Mutating an antibody Fv against a UPF0033 domain-containing protein

The target is a UPF0033 domain-containing protein from Shewanellaceae: MIIIDLTAYSCPYPLVQTKLNLKQLAVGDKMQLLLSDPGSRQDVPAYLKKTAYPFEIIDDNAQLLSIIVSVI

The starting Fv, with its heavy and light chains each numbered sequentially: VH: QVQLQQSGAELAKPGASVNLSCKASGYNFAIHYLHWVKQRPGQGLEWIGYILAEFDLTSYNQQFKDKATLTADKSSSTAYMQLSRLTYEDSSVYYCARDGSEDWRSPKGIDVWGTGTTVTVSS VL: DVLMTQIPLSLPVSLGDQASISCRSSQNLQDSNGNTYLEWYLQKPGQSPKLLIYKASNRFSGVPDRFSGSGSGTDFTLKISRVEAEDLGVYYCFQPFQTPQTFGSGTKLEIK

Folding the sequences together gives this model.
């Protein structure tokens, strides 16, 4: 499982990278996303819900949002 | 030369709907936030919401959630705002505006604004 | 919602004066990485708003160096070292940190 640390970036860059990596992964793969920017912490989960990619919140605190996304 | 060309003035009656358009050129429209901002005559600026067309994502100021509907057409690089159930309070200038950074790594503000579309609601 | 309070609402000046405009947010606009989400816009009479400052203190491209922004947390200031006729208009602070994104009420810079 790859870990993609996007905590240094602002919206919409983390969302662009999320979509790019989803295109490159195969069905059955997982990736972990680390997000810090307030816009990205809102937009990345919203995009995943809209496109029906399952994800699980691992950590959600003042420093970051960590989620695991499953490619189906 | 990044440009946002907004549609012409609208005159409408109370209860009607209007559709405003904002055609973008000179940049990758789909991957920049496009904001809509309201300004009543002689008054300040109110943020309506944004759309991010590549992802079909919108965010709304709650005050406008039942008033404004934001859409976009990537193939024509055009953003749209529909205003419904118009009242006299909706008479304003409406701006579309690009939020953008050339490298997307940090916020750079709303750097390109359209010239505005005036909507007049009158009986 | 983040309330943005600007003072003064009207700022009469003579050309060549130094001007100072204050903006206060009801919440801290700094993220965990230290980025401060505060912008300044100028709307000249009959024109669209134009970006002056982003991230509290960064001048946008083409903005004269007589404009400077400062502050962090909740208290922010825009300064103009020598006011020129082209600087007249309404100044807005703006926070893109939380939804709804919000503008201040504006400060009108006008001739005495």
């Amino acid at each position: 499982m790859i870990i993609i640390d996007l905590t240094a970036y602002s919206c919409p860059y983390p969302l662009v990278q999320t979509k790019l990596n989803l295109k490159q992964l195969a069905v059955g793969d997982k990736m972990q996303l680390l997000l810090s920017d307030p816009g990205s912490r809102q937009d990345v989960p919203a995009y995943l819900k809209k496109t029906a990619y399952p994800f699980e919140i691992i950590d959600d605190n003042a420093q970051l949002l960590s989620i695991i996304v499953s490619v189906i | 030369q990044v440009q946002l060309q907004q549609s012409g003035a609208e005159l409408a009656k109370p209860g009607a709907s209007v559709n405003l358009s904002c055609k973008a050129s000179g940049y990758n429209f789909a991957i920049h936030y496009l904001h809509w901002v309201k300004q009543r005559p002689g008054q300040g600026l109110e943020w309506i919401g944004y759309i991010l067309a590549e992802f079909d994502l919108t965010s709304y100021n709650q005050q406008f959630k039942d008033k404004a509907t934001l859409t976009a057409d990537k193939s024509s690089s055009t953003a749209y705002m529909q205003l419904s159930r118009l009242t006299y309070e909706d008479s304003s200038v409406y701006y579309c505006a690009r939020d953008g950074s050339e490298d997307w790594r940090s916020p750079k503000g709303i750097d390109v604004w359209g010239t505005g579309t005036t909507v007049t609601v009158s009986s | 919602d983040v309330l943005m309070t600007q003072i003064p609402l009207s700022l009469p000046v003579s050309l060549g004066d130094q001007a100072s405009i204050s903006c206060r947010s009801s919440q801290n606009l700094q993220d965990s990485n230290g980025n401060t989400y505060l912008e300044w816009y100028l709307q000249k009479p009959g024109q669209s708003p134009k970006l002056l400052i982003y991230k509290a203190s960064n001048r946008f491209s083409g903005v004269p160096d007589r404009f400077s922004g400062s502050g962090s947390g909740t208290d922010f200031t825009l300064k103009i070292s020598r006011v020129e006729a082209e600087d007249l208009g309404v100044y807005y602070c703006f926070q893109p940190f939380q939804t709804p994104q919000t503008f201040g009420s504006g400060t009108k810079l006008e001739i005495k």

Every structure and outcome here reflects a computed view of the interface, not a laboratory measurement.

1. The first mutant carries heavy p.Ser101Lys and heavy p.Trp104Pro, both in CDR-H3. Predicted verdict: an improved binder. Heavy Ser101 has no steady contact, whereas the lysine lies against target Cys11 and Pro12. The proline keeps the tryptophan's contact with target Tyr13, adds target Tyr9, and forms hydrogen bonds through its backbone to target Ser10. Proline may stiffen the loop in a suitable shape, but the credit cannot be divided between the two mutations. Both enter the parent sequence.

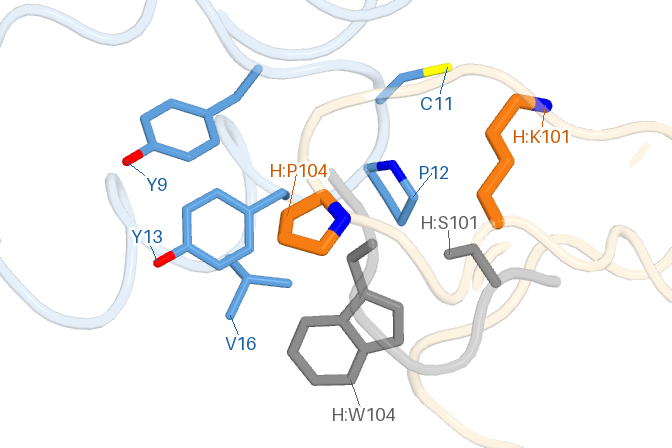
Heavy p.Trp104Pro and p.Ser101Lys, with old side chains in gray, new ones in orange, and target Tyr9, Cys11, Pro12, Tyr13 and Val16 in blue. Here and below, any dashes link polar atoms that lie close in one sampled model; some don't hold up in repeat predictions, and the text doesn't count them.

2. The heavy p.Phe55Ile mutant, in CDR-H2, is predicted to bind far worse than the parent sequence. Heavy Phe55 rests against target Leu15, Val16, Lys19 and Tyr47, a largely nonpolar helical patch. With isoleucine, the complex cannot be modelled reliably, so no contacts explain the loss. Hydrophobicity alone appears insufficient here, and phenylalanine stays.

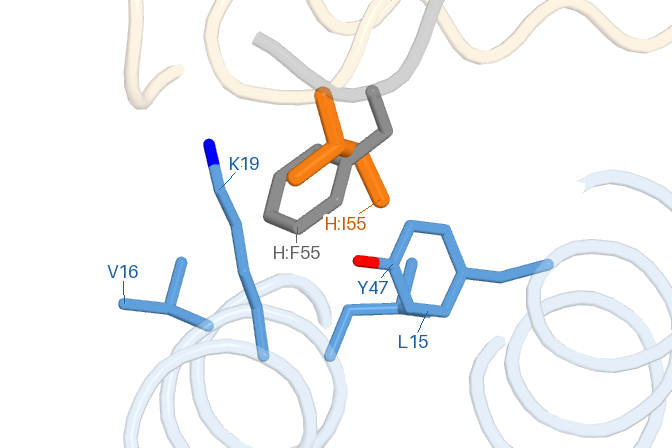
Heavy p.Phe55Ile beside target Leu15, Val16, Lys19 and Tyr47.

3. Combining heavy p.Phe55Tyr with heavy p.Asp103Tyr seems to hurt predicted binding greatly. The first adds a hydroxyl at that nonpolar patch, while the second puts a large ring in CDR-H3 where aspartate only grazes target Ser10. No dependable structure emerges, and either mutation could be responsible. Neither is kept.

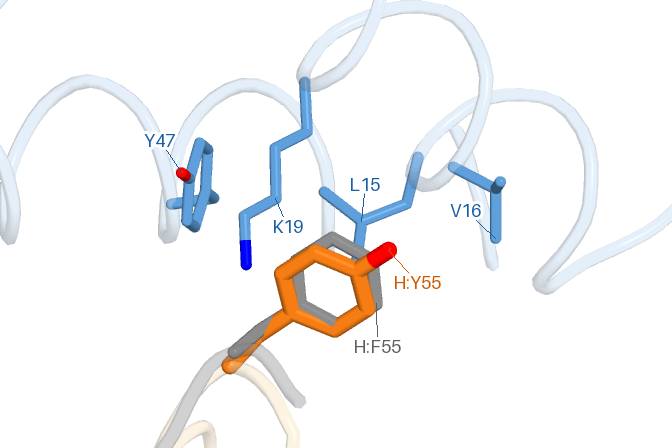
Heavy p.Phe55Tyr beside target Leu15, Val16, Lys19 and Tyr47.

4. This mutant pairs heavy p.Leu52Val, in CDR-H2, with heavy p.Lys101Val. Predicted verdict: an impaired binder. Heavy Val52 loses the leucine's faint contact with target Pro12 and Leu15, and heavy Val101 keeps target Pro12 but loses Cys11. Heavy Tyr33 and Leu57 now reach target Leu15, but heavy Glu54 loses its backbone hydrogen bond to target Lys19. Shorter reach at either position may be the cause, and both mutations are dropped.

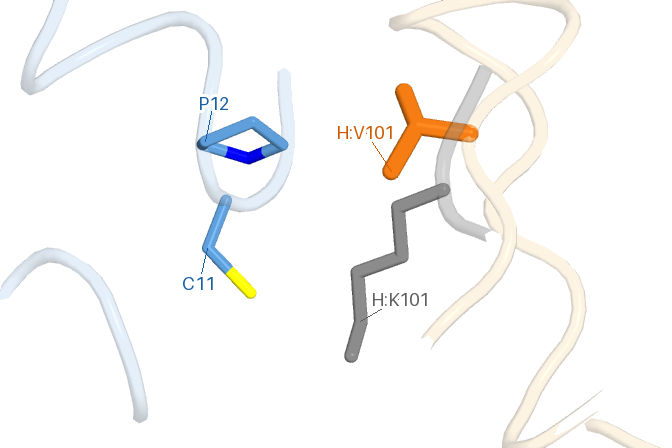
Heavy p.Lys101Val with target Cys11 and Pro12.

5. The light p.Ser32Thr mutant, in CDR-L1, is expected to bind worse. The serine hydrogen-bonds to target Ser36 and to the backbone of target Ala62 and Gln63. Threonine keeps the backbone bonds but loses the one to Ser36, perhaps because its methyl group reorients the hydroxyl. New packing against target Ala62, and between heavy Leu52 and target Pro12, does not compensate. Serine stays.

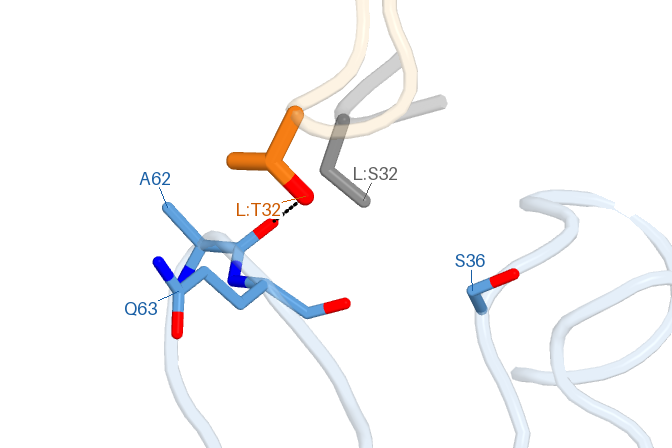
Light p.Ser32Thr with target Ser36, Ala62 and Gln63.

6. Heavy p.Tyr33Met together with light p.Ser32Asp seems to do great harm to modelled binding. Heavy Tyr33, in CDR-H1, covers target Cys11 and Pro12 and hydrogen-bonds to target Asp43, while methionine retains only Cys11. Light Asp32 touches target Ala62 and Gln63 without any of the serine's hydrogen bonds. Although heavy Leu57 gains target Leu15, the lost polar bonds at either site could explain the decline. The parent sequence stands.

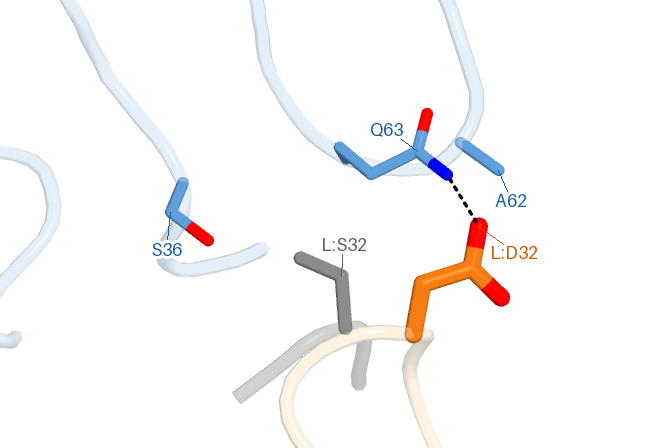
Light p.Ser32Asp with target Ser36, Ala62 and Gln63.

7. Next is heavy p.Leu57Ala, in CDR-H2. Predicted verdict: a severely impaired binder. The leucine leans on target Asp43 and Ala46, along one face of a helix. Alanine is probably too short to cover this surface, though the mutant gives no trustworthy structure to confirm it. Leucine is retained.

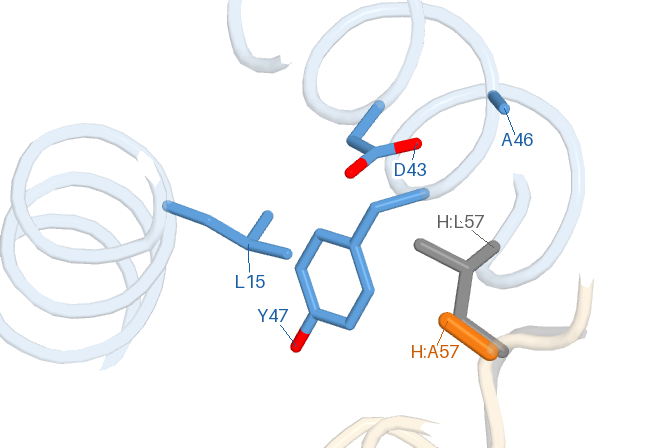
Heavy p.Leu57Ala near target Leu15, Asp43, Ala46 and Tyr47.

8. The heavy p.Phe55Trp mutant is predicted to bind far worse. Tryptophan keeps target Leu15, Val16 and Tyr47 but trades Lys19 for Pro12. Heavy Ile31, Leu52 and Leu57 gain packing, yet heavy Tyr33 loses target Pro12 and heavy Glu54 loses its backbone hydrogen bond to target Lys19. The larger ring seems to disturb its neighbours, so added contacts need not mean a better fit. It is discarded.

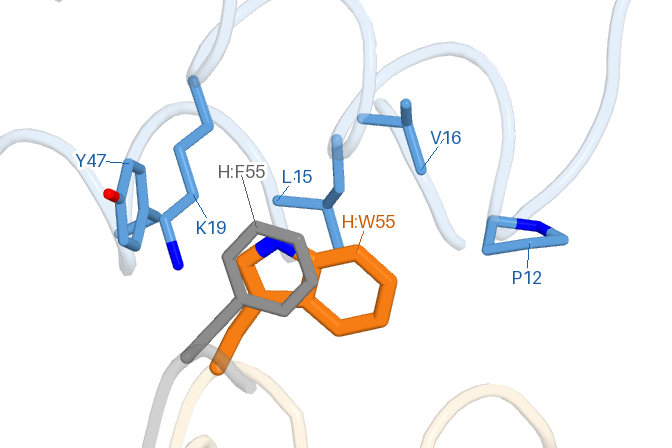
Heavy p.Phe55Trp among target Pro12, Leu15, Val16, Lys19 and Tyr47.

9. The heavy p.Phe55Val mutation seems to help predicted binding. Valine gives up target Val16, keeps Leu15, Lys19 and Tyr47, and adds a backbone hydrogen bond to target Lys50. Heavy Leu52 also settles onto target Pro12 and Leu15. There are apparent costs: heavy Asp56 stops packing against target Lys50, light Asn33 loses its bond to target Ser36, and heavy framework Lys74 approaches the similarly charged target Lys19. A compact side chain may let the loop seat better, although the contacts do not explain why isoleucine, just one carbon larger, fares so differently. Valine joins the parent sequence.

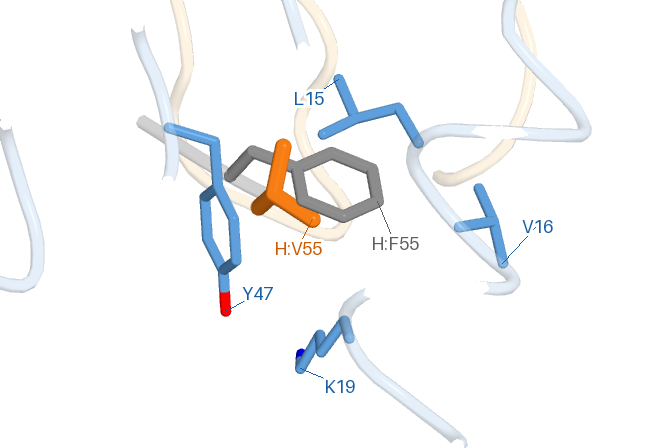
Heavy p.Phe55Val beside target Leu15, Val16, Lys19 and Tyr47.

10. Now consider heavy p.Arg105Tyr, in CDR-H3. Predicted verdict: a roughly equivalent binder. Arginine both touches and hydrogen-bonds to target Tyr9, whereas tyrosine lies across target Ala8 and Tyr9 without that bond. Target Ser10 also loses a hydrogen bond to heavy Pro104 and contact with heavy Pro107. The new packing may offset these losses, and the parent sequence keeps arginine.

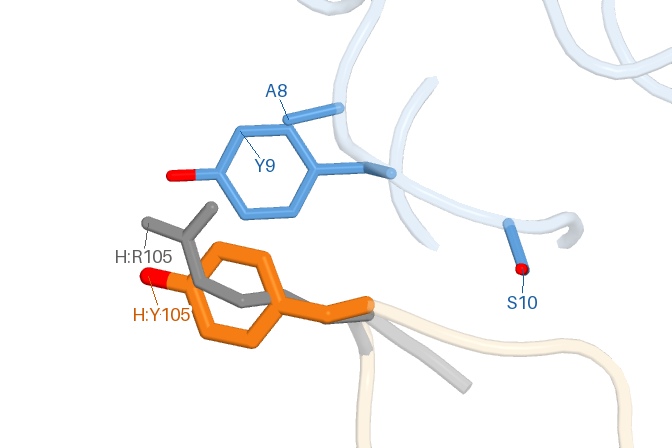
Heavy p.Arg105Tyr with target Ala8, Tyr9 and Ser10.

11. The mutant with heavy p.Tyr33Lys and light p.Tyr37Phe is expected to bind far worse. The first mutation removes the ring over target Cys11 and Pro12. Light Tyr37, in CDR-L1, sits against target Pro38 and hydrogen-bonds to target Asp37, a bond that phenylalanine's side chain cannot make. The mutant's placement is uncertain, and the two effects cannot be separated. Both tyrosines stay.

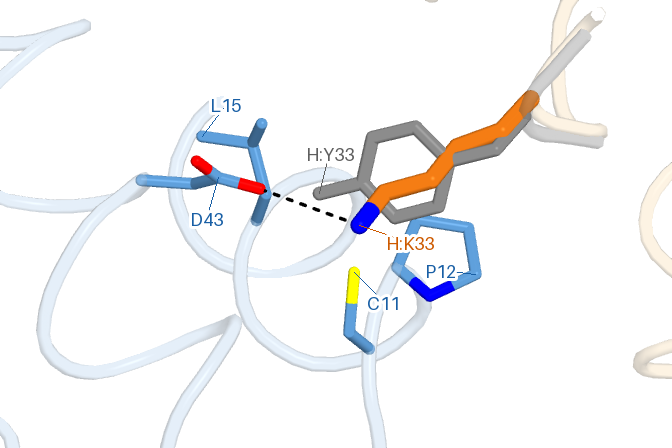
Heavy p.Tyr33Lys near target Cys11, Pro12, Leu15 and Asp43.

12. The heavy p.Glu54Gln mutation, in CDR-H2, seems to hurt computed binding badly. Glutamate forms a salt bridge and a backbone hydrogen bond with target Lys19. Glutamine has nearly the same size but no charge, which suggests that the charge pair matters, though there is no reliable mutant structure to inspect. Glutamate remains.

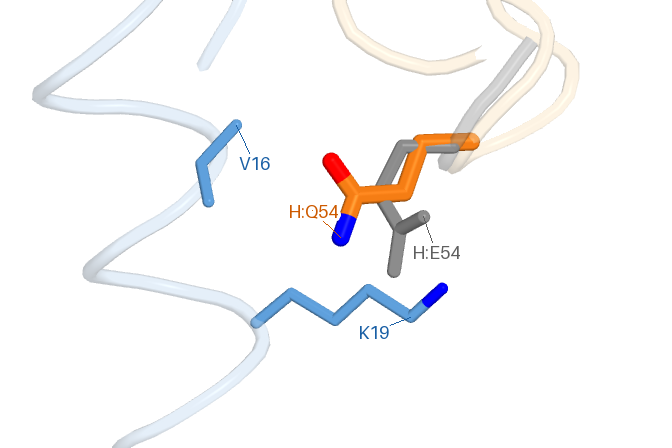
Heavy p.Glu54Gln with target Val16 and Lys19.

13. Here the mutation is heavy p.Tyr33Gly. Predicted verdict: a severely impaired binder. Glycine has neither a ring for target Cys11 and Pro12 nor a hydroxyl for target Asp43, and it may also loosen the loop. No convincing complex results. Because this mutation comes alone, it points directly to the importance of heavy Tyr33, which is kept.

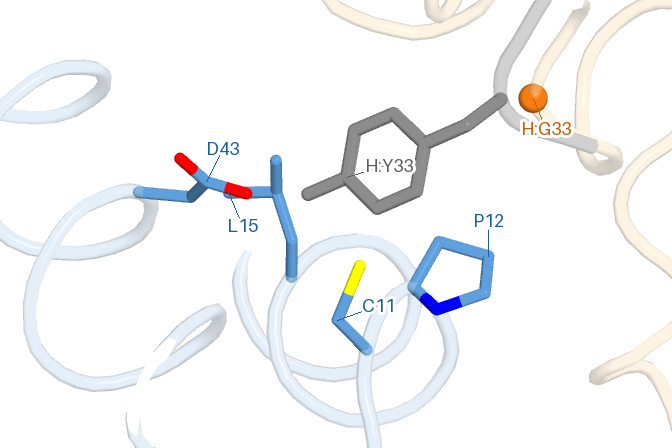
Heavy p.Tyr33Gly near target Cys11, Pro12, Leu15 and Asp43.

14. The heavy p.Ile31Leu mutant, in CDR-H1, is predicted to bind better. Isoleucine only brushes target Pro12 and Val16, while leucine makes a definite contact with Val16. Moving the branch one carbon outward probably helps cover this nonpolar residue, which heavy position 55 no longer reaches. Leucine enters the parent sequence.

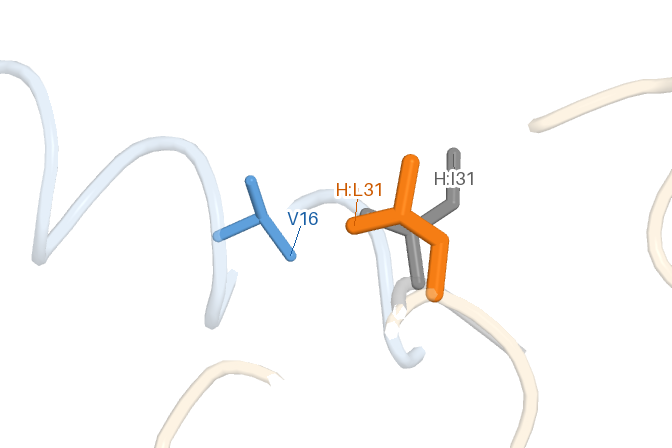
Heavy p.Ile31Leu beside target Val16.

15. The heavy p.Leu31Asp mutation seems to weaken predicted binding sharply. The contact with target Val16 disappears, leaving only a glancing touch on target Pro12. A short, charged side chain that prefers water is likely a poor partner for this nonpolar surface, and leucine stays.

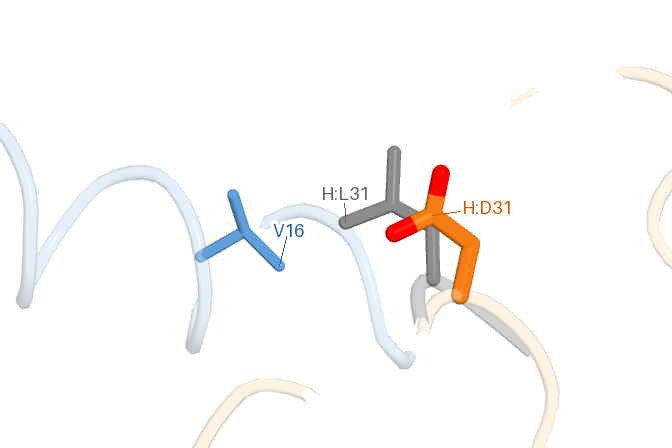
Heavy p.Leu31Asp beside target Val16.

16. This mutant carries heavy p.Leu57Asn. Predicted verdict: a severely impaired binder. In the parent sequence, leucine spans target Asp43, Ala46 and Tyr47, but asparagine scarcely reaches Asp43. Hydrogen bonds from heavy Ser59 to target Gln42 and from light Ser32 to the target Gln63 backbone also vanish, and easing the like-charge approach of light Asp31 to target Asp37 does not make up for this. As with alanine, lost nonpolar bulk is the likely cause. The mutation is dropped.

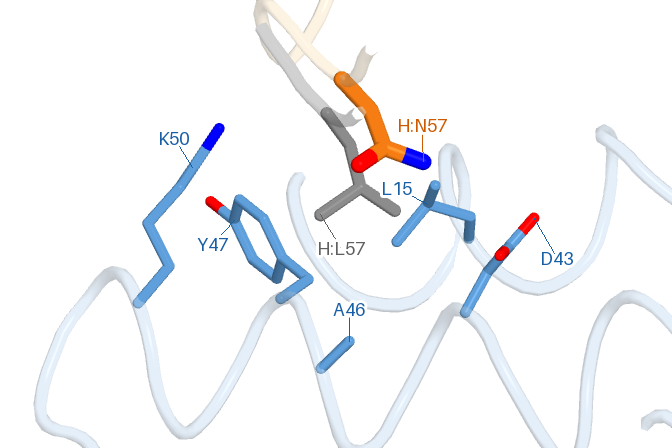
Heavy p.Leu57Asn near target Leu15, Asp43, Ala46, Tyr47 and Lys50.

17. The mutant with heavy p.Tyr33Thr and light p.Ser32Lys is expected to bind far worse. Threonine lacks the tyrosine's ring and reach, and lysine puts a long, charged chain where serine bonds to the backbone of target Gln63. The complex cannot be placed with confidence, and neither mutation can be singled out. The parent sequence is unchanged.

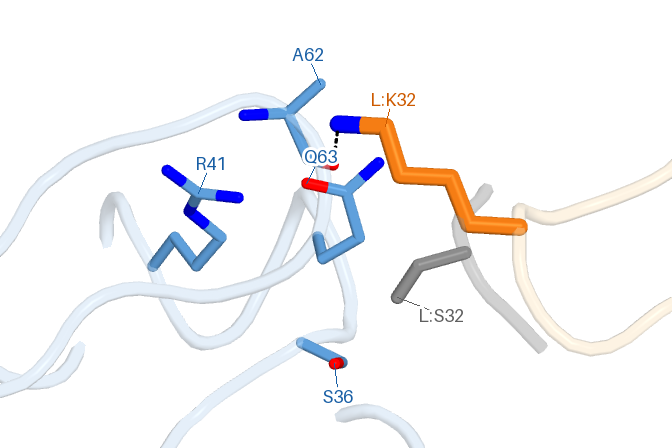
Light p.Ser32Lys with target Ser36, Arg41, Ala62 and Gln63.

The best design carries heavy p.Ile31Leu, p.Phe55Val, p.Ser101Lys and p.Trp104Pro, with the light chain unchanged. Its interface is modelled with confidence, and it is predicted to bind far better than the starting Fv.

Its sequence is: VH: QVQLQQSGAELAKPGASVNLSCKASGYNFALHYLHWVKQRPGQGLEWIGYILAEVDLTSYNQQFKDKATLTADKSSSTAYMQLSRLTYEDSSVYYCARDGKEDPRSPKGIDVWGTGTTVTVSS VL: DVLMTQIPLSLPVSLGDQASISCRSSQNLQDSNGNTYLEWYLQKPGQSPKLLIYKASNRFSGVPDRFSGSGSGTDFTLKISRVEAEDLGVYYCFQPFQTPQTFGSGTKLEIK

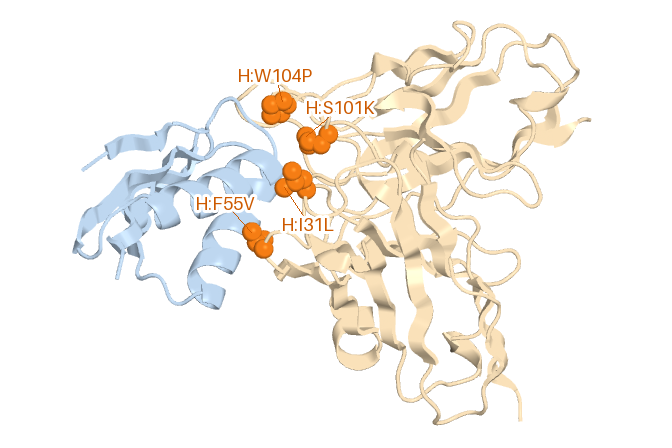
The whole final complex, with the target in pale blue, the binder in pale orange, and side chains that differ from the start as orange spheres.

Against the target's helices, the predictions favor nonpolar side chains of closely matched size and shape: heavy Leu31 on target Val16, heavy Leu52 on target Pro12 and Leu15, heavy Val55 on target Leu15, Lys19 and Tyr47, and heavy Leu57 on target Asp43, Ala46 and Tyr47. They also favor specific polar partners, above all the negative charge of heavy Glu54 at target Lys19 and the hydroxyl of heavy Tyr33 at target Asp43, with its ring over target Cys11 and Pro12.

At the target's loops, they favor heavy Lys101 and Pro104, tested as a pair, around target Ser10, and a small hydrogen-bonding serine at light position 32 beside target Gln63. Heavy position 105 accepts arginine or tyrosine. The predictions argue against isoleucine or tryptophan at heavy 55, a short or polar residue at heavy 57, aspartate at heavy 31, threonine at light 32, and giving up either heavy Tyr33 or the charge on heavy Glu54.